Mutating a nanobody against a Sutterella DUF3310 protein

The target is a DUF3310 domain-containing protein from Sutterella: MTEENDLVNHPAHYEKCRVAFEVVDLTERLPHSLGSAVEYILRAPYKGTERLDLQKAVWWLKRFRDVGLRQILKADEYTLAPTAKVVMSAFCLTNNTLNLLVARDNGVLYVSIGTLNRTIEKLEKRIAEIEKDD

The starting nanobody, numbered sequentially along its chain, is: QVQLVESGGGSVQAGGSLRLSCAASGVTSRINVMGWFRQAPGKQREFVAAINLGDGITYYADSVKGRFTITRDNAKNTMYLQMDSLKPEDTAVYYCNAIVIRTVLRLSSYWGQGTQVTVSS

Co-folded model of the target and the binder:
């Protein structure tokens, strides 16, 4: 079937250029432990269970650092697949913690021991702040 | 429903300046991030600059740091990209981008039609 009557199907002002991203589109392209951490990082500001979500994120970040990266990959960094770059970039721009975790160098996105440790430290500090308040 | 209209593109000699504008309309109170991407012929679309509208933090690609500045006019739902010290490598179609958080786990990304920037040597 051909959509030859573009005037009827064409939006009045502009063709919208809208792309929907779900977090699963991102996490399916990451190692499991890293993907799990990313999901909890993204969820924490919005769910009313911030402390619990951050505790889970820290657990998964340490799992990725110590098992995924150090033991399995035997590497100091994990380079994201090209297919994850656009969707990861979009989520990073919405979340400062994720933006700290994922570094950029010449168009390559990666997670390193350094960015993992800095992110873990940030989250543990935030957890401690929440625990002081109750 | 967010609509984005870019303006300000054109031709300029290397070392010159241009200022791009992006006017947002529609459900603009829900926009979380506004930014710019660019695409040169035969290349993938690449990130240029963005501003998170919630905290005001700005982001720049390494290739444009120190030369490009992103700002916004809160009253007009308009974002600007001031491009200074332009190089031929900056030649591309520049696209305005807006990101709306639908849920904690889902984003909508909106794009403008693009505006051509040409920098001649």
């Amino acid at each position: 079937m051909t959509e030859e009557n573009d005037l009827v199907n064409h939006p009045a002002h502009y063709e919208k250029c809208r792309v929907a991203f779900e977090v699963v589109d991102l996490t399916e392209r990451l190692p499991h432990s890293l993907g799990s951490a990313v999901e909890y990082i993204l969820r924490a500001p919005y769910k009313g269970t911030e402390r619990l979500d951050l505790q889970k994120a820290v657990w998964w970040l340490k799992r990725f650092r110590d098992v995924g990266l150090r033991q399995i990959l035997k590497a100091d960094e994990y380079t994201l697949a090209p297919t994850a770059k656009v969707v990861m970039s979009a989520f990073c721009l919405t979340n400062n913690t994720l933006n700290l975790l994922v570094a950029r160098d010449n168009g390559v996105l990666y997670v390193s021991i350094g960015t993992l440790n800095r992110t873990i430290e940030k989250l543990e500090k935030r957890i401690a702040e929440i625990e002081k308040d109750d | 429903q967010v609509q984005l209209v870019e303006s300000g593109g054109g031709s300029v000699q290397a070392g010159g300046s241009l200022r791009l504008s992006c006017a947002a309309s529609g459900v603009t109170s829900r926009i979380n991030v506004m930014g710019w991407f660019r695409q040169a012929p035969g290349k993938q679309r690449e990130f240029v600059a963005a501003i998170n509208l919630g905290d005001g933090i700005t982001y720049y690609a390494d290739s444009v740091k120190g030369r490009f500045t992103i700002t916004r006019d809160n009253a007009k739902n308009t974002m600007y990209l001031q491009m200074d010290s332009l190089k031929p490598e900056d030649t591309a179609v520049y696209y305005c981008n807006a990101i709306v958080i639908r849920t904690v786990l889902r984003l909508s990304s909106y794009w403008g039609q693009g505006t051509q920037v040409t920098v001649s040597s």

All structures and binding outcomes here are computed, and none has been tested by experiment.

Problem: The binder's CDR3 residues Ile101 and Tyr110 rest against target Thr94 and Arg18, respectively. Is predicted binding up, down or flat after I101G/Y110P?

Solution: Down, and the model cannot place the mutant reliably. Lost side-chain packing or an altered loop shape could be responsible, through either mutation.

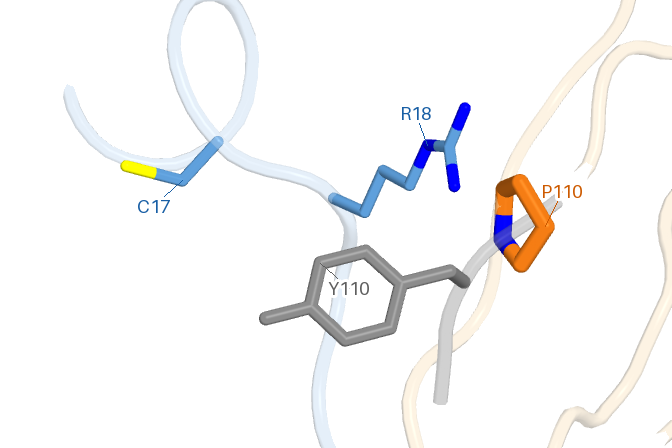
Y110P near target Cys17 and Arg18, with the old side chain gray, the new one orange and target residues blue. Only one of the repeated predictions is pictured each time, with dashes for its possible hydrogen bonds; some don't hold up in repeat predictions, and the text doesn't count them.

Problem: Binder Ala50, in CDR2, touches target Leu93. Does A50Y favour or disfavour modelled binding?

Solution: It disfavours binding, and no dependable pose emerges. Several binder side chains already surround Leu93, probably leaving too little room for a ring.

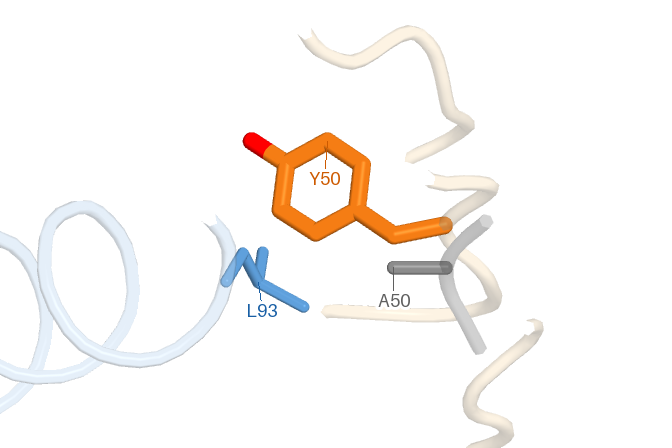
A50Y beside target Leu93.

Problem: Binder Asp55 hydrogen-bonds to target Asn96. Binder Leu107 pairs its backbone with target Phe21 and nestles against Ala90, Phe91 and Thr94. Would D55N/L107V be a stronger or weaker candidate?

Solution: Weaker, the predictions suggest, with an uncertain pose. Valine may be too short for this largely nonpolar patch, though the lost charge at 55 could also matter.

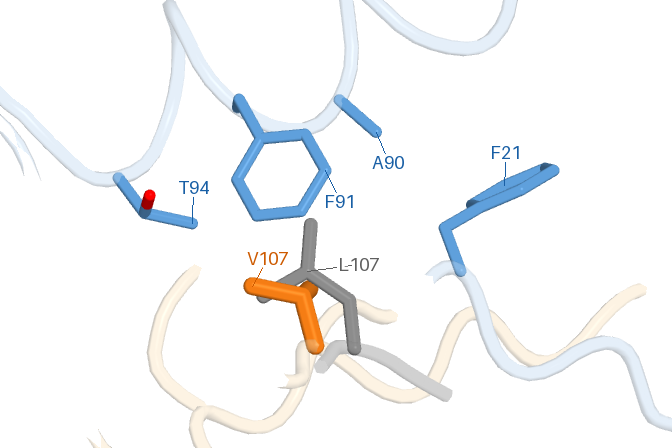
L107V among target Phe21, Ala90, Phe91 and Thr94.

Problem: Binder Val104, in CDR3, leans on target Arg43 and Tyr46. Does V104P disrupt the predicted association?

Solution: Yes, association is disrupted, and the mutant has no trustworthy placement. The contacts do not say why.

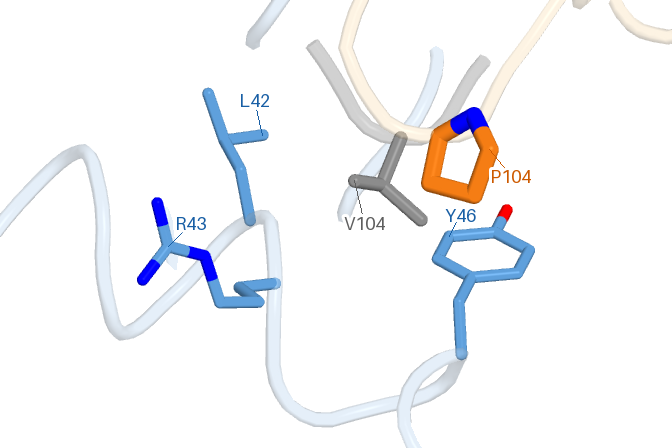
V104P, laid onto the earlier design's pose, near target Leu42, Arg43 and Tyr46.

Problem: The incumbent, or best design so far, is still the starting nanobody. Its Val104 touches target Arg43 and Tyr46, and its Ser108 hydrogen-bonds to target Arg18. A colleague expects V104P/S108L to bind more poorly. Do the predictions agree?

Solution: No, it is predicted to bind more strongly and becomes the incumbent. Pro104 keeps the Tyr46 contact and Leu108 meets target Ala20. Binder Leu105 gains target Leu42, while binder Trp111 loses its packing with Cys17. Since V104P alone did worse, S108L makes the difference on this background, probably by covering the target's strand with a nonpolar side chain.

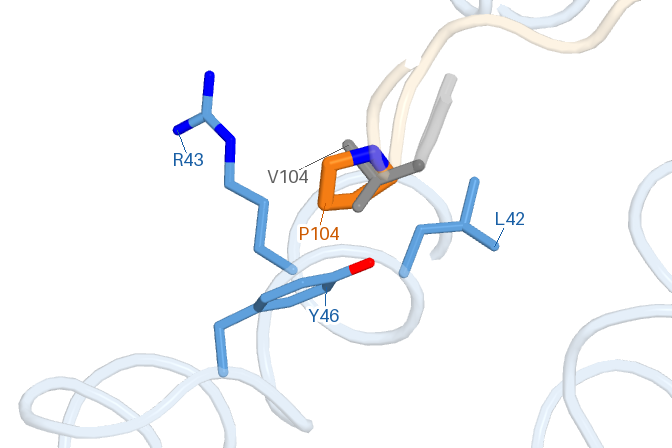
V104P near target Leu42, Arg43 and Tyr46.

Problem: Binder Val33, in CDR1, sits against target Leu93. Is predicted binding preserved, improved or reduced following V33I?

Solution: Greatly reduced, with no reliable pose. Isoleucine adds just one carbon, which suggests a very tight fit here.

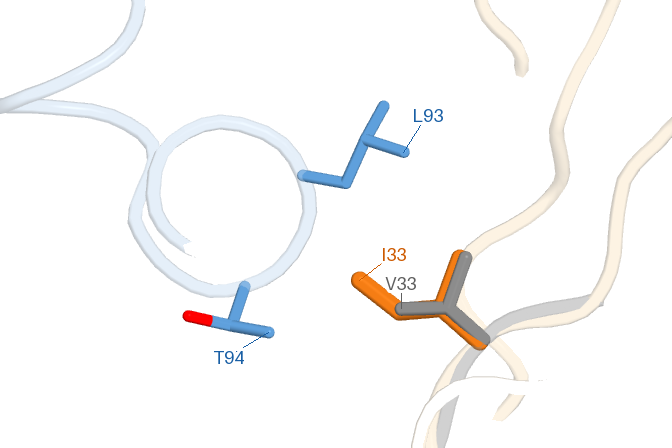
V33I, laid onto the earlier design's pose, beside target Leu93 and Thr94.

Problem: Binder Val33 contacts target Leu93, while binder Ile57 only grazes target Asn96. Does modelled binding go up, go down or stay flat after V33G/I57L?

Solution: Far down, and the placement becomes uncertain. Glycine would leave a gap beside Leu93, so position 33 may need a side chain of just valine's size, although I57L could share the blame.

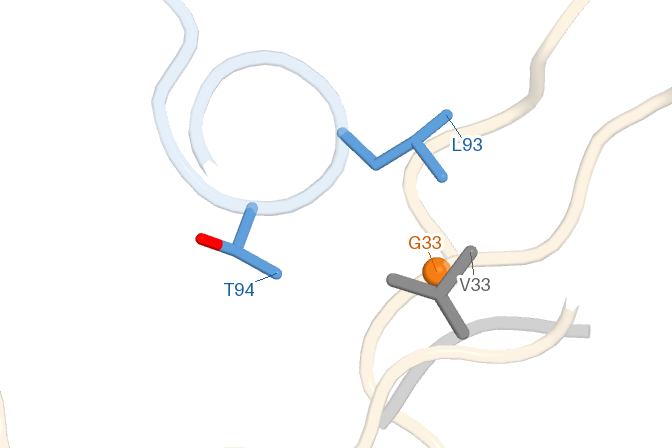
V33G beside target Leu93 and Thr94.

Problem: Binder Ile101 touches target Thr94. Binder Leu105 forms a backbone hydrogen bond with target Val23 and lies among Val23, Glu39, Leu42 and Arg43. Comment on whether I101Y/L105T favours or disfavours predicted binding.

Solution: It strongly disfavours binding, leaving no credible pose. Small, polar threonine may underfill the leucine's niche, or tyrosine may crowd Thr94.

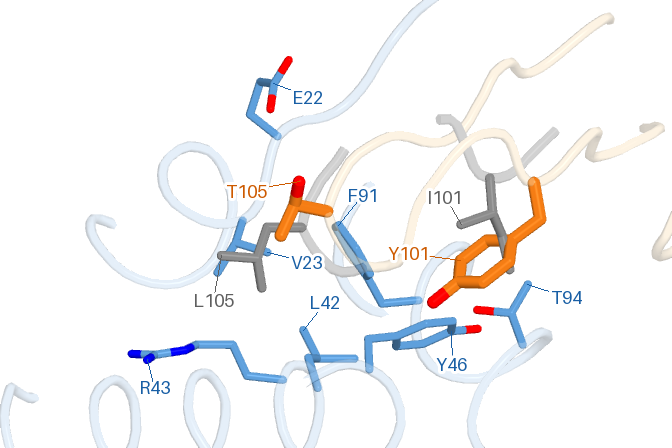
I101Y/L105T with target Glu22, Val23, Leu42, Arg43, Tyr46, Phe91 and Thr94.

Problem: Binder Leu108 lies over target Ala20. Would L108W make a stronger or weaker candidate in the model?

Solution: Stronger, it seems, and it becomes the incumbent. Trp108 reaches target Arg18 as well as Ala20. Its broad ring likely covers more of the strand, and aromatic rings pair well with arginine.

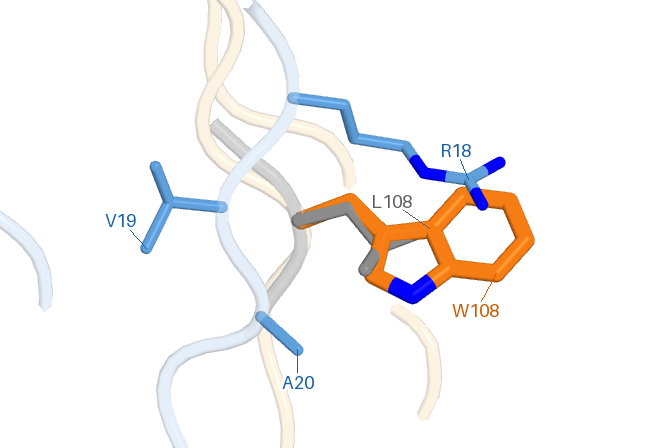
L108W over target Arg18, Val19 and Ala20.

Problem: Binder Tyr59 touches target Leu93 and Asn99 and hydrogen-bonds to Asn96. Binder Leu107 bonds to the backbone of target Phe21 and contacts Ala90, Phe91 and Thr94. Does Y59V/L107P disrupt the computed association?

Solution: Yes, severely, and the model finds no convincing pose. Proline has no amide hydrogen for strand pairing, and valine's side chain cannot hydrogen-bond at 59. Either could contribute.

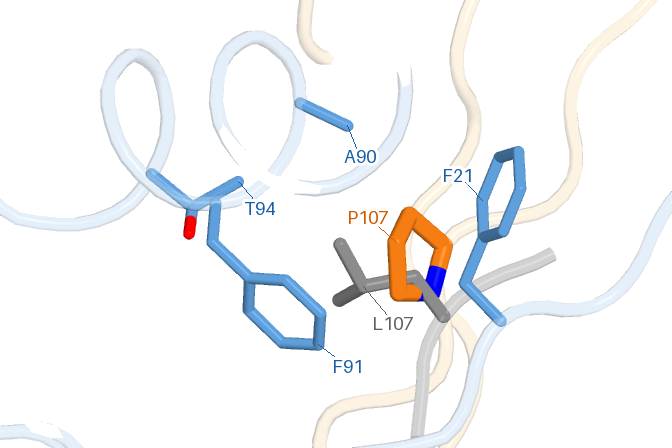
L107P among target Phe21, Ala90, Phe91 and Thr94.

Problem: Binder Ile99 packs against target Ala90 and Leu93, and binder Pro104 against target Tyr46. Is it true, as a colleague thinks, that I99N/P104E is predicted to bind more poorly than the incumbent?

Solution: Yes, much more poorly, and without a settled pose. Both mutations put polar groups where nonpolar ones were packed. Burying asparagine against Ala90 and Leu93 looks costly, but its effect is not isolated.

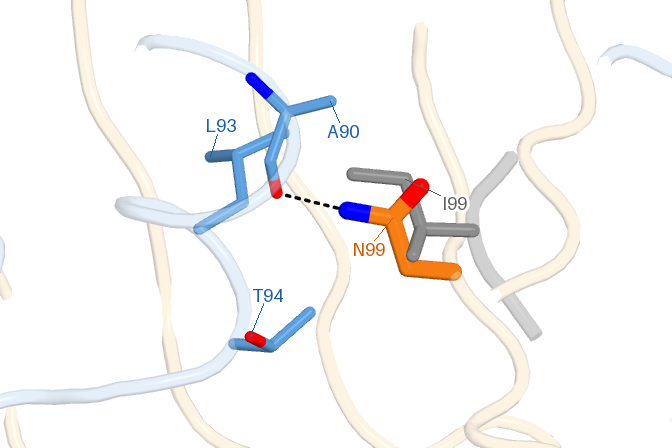
I99N near target Ala90, Leu93 and Thr94.

Problem: Binder Pro104 meets target Tyr46, and binder Trp108 covers target Arg18 and Ala20. Does P104A/W108S preserve, improve or reduce predicted binding?

Solution: It reduces it. Ala104 still touches Tyr46, but Ser108 merely brushes target Val19 and Ala20. Losing the large ring is the likelier cause, though proline's rigidity goes too.

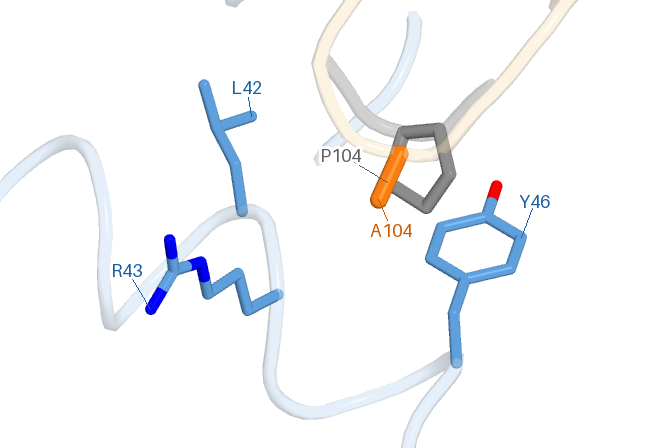
P104A near target Leu42, Arg43 and Tyr46.

Problem: Binder Ile99 contacts target Ala90 and Leu93, and binder Trp108 contacts target Arg18 and Ala20. Up, down or flat: predicted binding after I99P/W108S?

Solution: Sharply down, with no dependable placement. The previous mutant kept a pose with Ser108, so suspicion falls on Pro99, which may both remove packing and distort the base of CDR3.

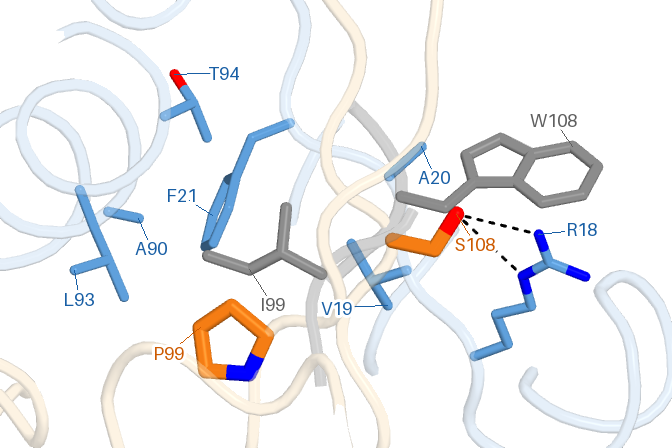
I99P/W108S with target Arg18, Val19, Ala20, Phe21, Ala90, Leu93 and Thr94.

Problem: Binder Tyr110 rests on target Arg18. Does Y110G favour or disfavour binding in the model?

Solution: It disfavours binding. Gly110 makes no lasting target contact, and binder Asn52 loses its hydrogen bond to the backbone of target Leu93, although binder Leu105 gains contact with Glu39. The ring against Arg18 probably helps steady the interface.

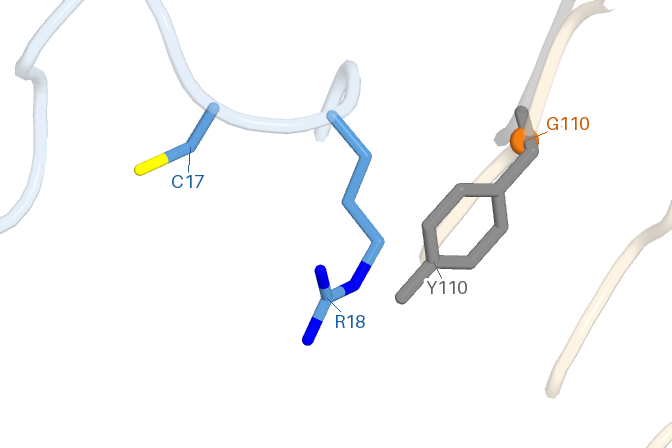
Y110G near target Cys17 and Arg18.

Problem: Binder Ser109 pairs its backbone with target Val19 and touches Phe21. Is S109A expected to be a stronger or weaker candidate?

Solution: Stronger, it seems, and it takes over as incumbent. Ala109 keeps both interactions, and the binder's framework residue Phe37 now touches target Val86. A methyl group plausibly suits the face of Phe21 better than a hydroxyl does.

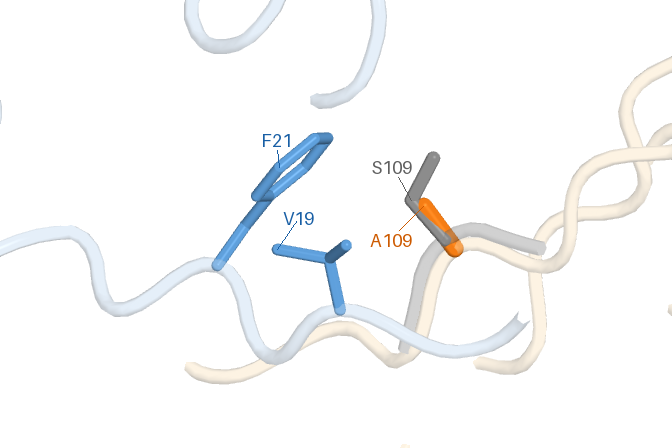
S109A beside target Val19 and Phe21.

Problem: Binder Pro104 lies against target Tyr46, and binder Trp108 against target Arg18 and Ala20. Does P104F/W108V disrupt the modelled association?

Solution: Yes, association is weakened. Phe104 spreads across target Leu42, Arg43, Tyr46 and Lys47, but Val108 touches only Arg18. Binder Asp55 gains a hydrogen bond to target Asn96 and binder Leu107 packs against Phe21, yet binder Arg106 nears the like-charged Arg18. The framework's Phe37 and Gln44 also lose target Val86, Ser89 and Pro82. The binder may have shifted, at a cost the new contacts do not repay.

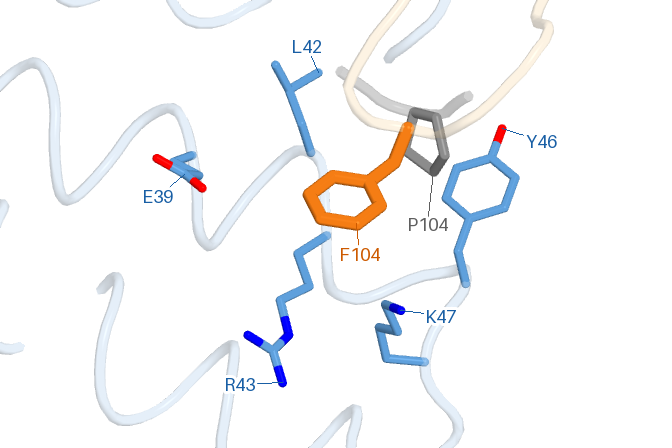
P104F among target Glu39, Leu42, Arg43, Tyr46 and Lys47.

Problem: Binder Pro104 touches target Tyr46. Binder Leu105 bonds to the backbone of target Val23 and packs among Val23, Glu39, Leu42 and Arg43. My colleague thinks P104W/L105M will bind more poorly than the incumbent. Is that the prediction?

Solution: Yes, predicted binding is poorer. Trp104 contacts Tyr46, Lys47 and all of the leucine's former partners, while Met105 retains only the backbone bond. The tryptophan appears to take over a niche that leucine filled better.

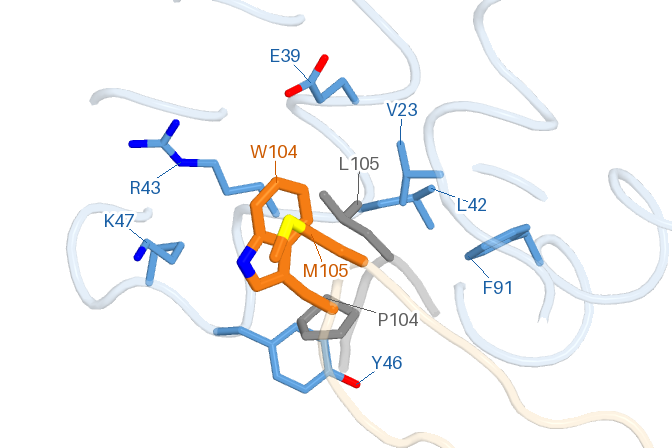
P104W/L105M with target Val23, Glu39, Leu42, Arg43, Tyr46, Lys47 and Phe91.

Problem: Binder Tyr59 contacts target Leu93 and Asn99 and hydrogen-bonds to Asn96. Binder Arg106 lies against target Glu22 and forms a salt bridge with it. Is computed binding preserved, improved or reduced following Y59N/R106K?

Solution: Improved, and this mutant becomes the incumbent. Asn59 still touches Leu93 and now hydrogen-bonds to Asn99. Lys106 stays against Glu22 without the salt bridge. The compact amide may suit this asparagine-rich spot, but the contacts do not clearly explain the gain, and neither mutation is tested alone.

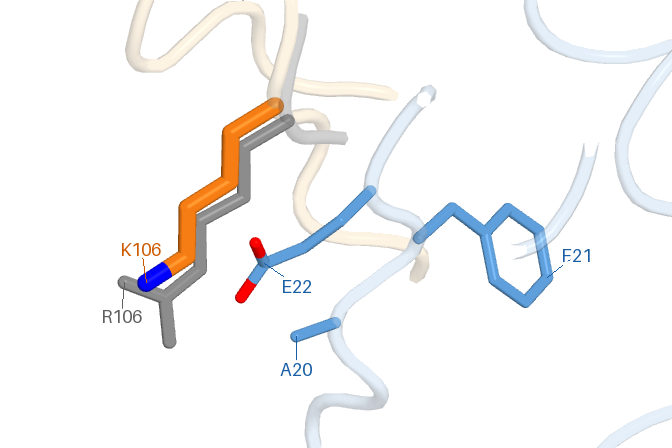
R106K near target Ala20, Phe21 and Glu22.

The best design overall carries Y59N/V104P/R106K/S108W/S109A. It is predicted to bind far better than the start, and its modelled interface is confident. Its sequence is: QVQLVESGGGSVQAGGSLRLSCAASGVTSRINVMGWFRQAPGKQREFVAAINLGDGITNYADSVKGRFTITRDNAKNTMYLQMDSLKPEDTAVYYCNAIVIRTPLKLWAYWGQGTQVTVSS

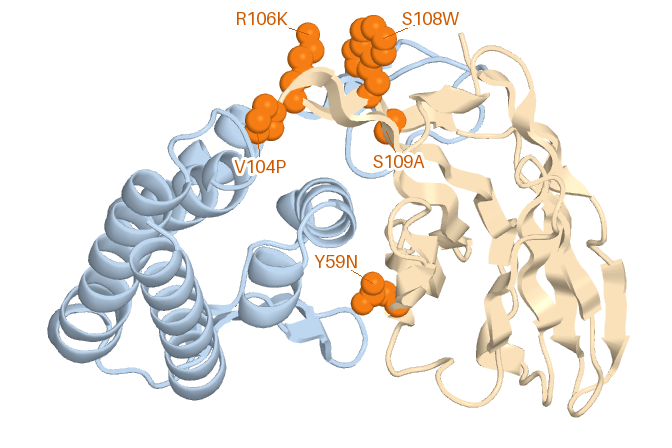
The final complex, with the target pale blue, the binder pale orange and side chains that differ from the start as orange spheres.

For this target, the predictions favour a CDR3 that runs along the target's strand, with the backbones of binder residues 105, 107 and 109 bonded to Val23, Phe21 and Val19. On that stretch they favour leucines at 105 and 107 to fill nonpolar niches, alanine at 109 against Phe21, and aromatic rings at 108 and 110 by Arg18. Proline at 104 is acceptable beside Tyr46 when 108 is large and nonpolar.

They also favour a snug nonpolar fit around Ala90, Leu93 and Thr94 of the target's helix, supplied by binder Val33, Phe47, Ala50, Ile99 and Ile101. Binder Asn52, Asp55 and Asn59 add hydrogen bonds to the target's Leu93 backbone, Asn96 and Asn99. A salt bridge from position 106 to target Glu22 appears dispensable.

The clearest changes to avoid are extra bulk at binder positions 33 or 50 and loss of the ring at 110. On the less direct evidence of paired mutations, the predictions also disfavour large rings at 104, small side chains at 108, and polar residues or proline in place of Ile99, Leu105 or Leu107.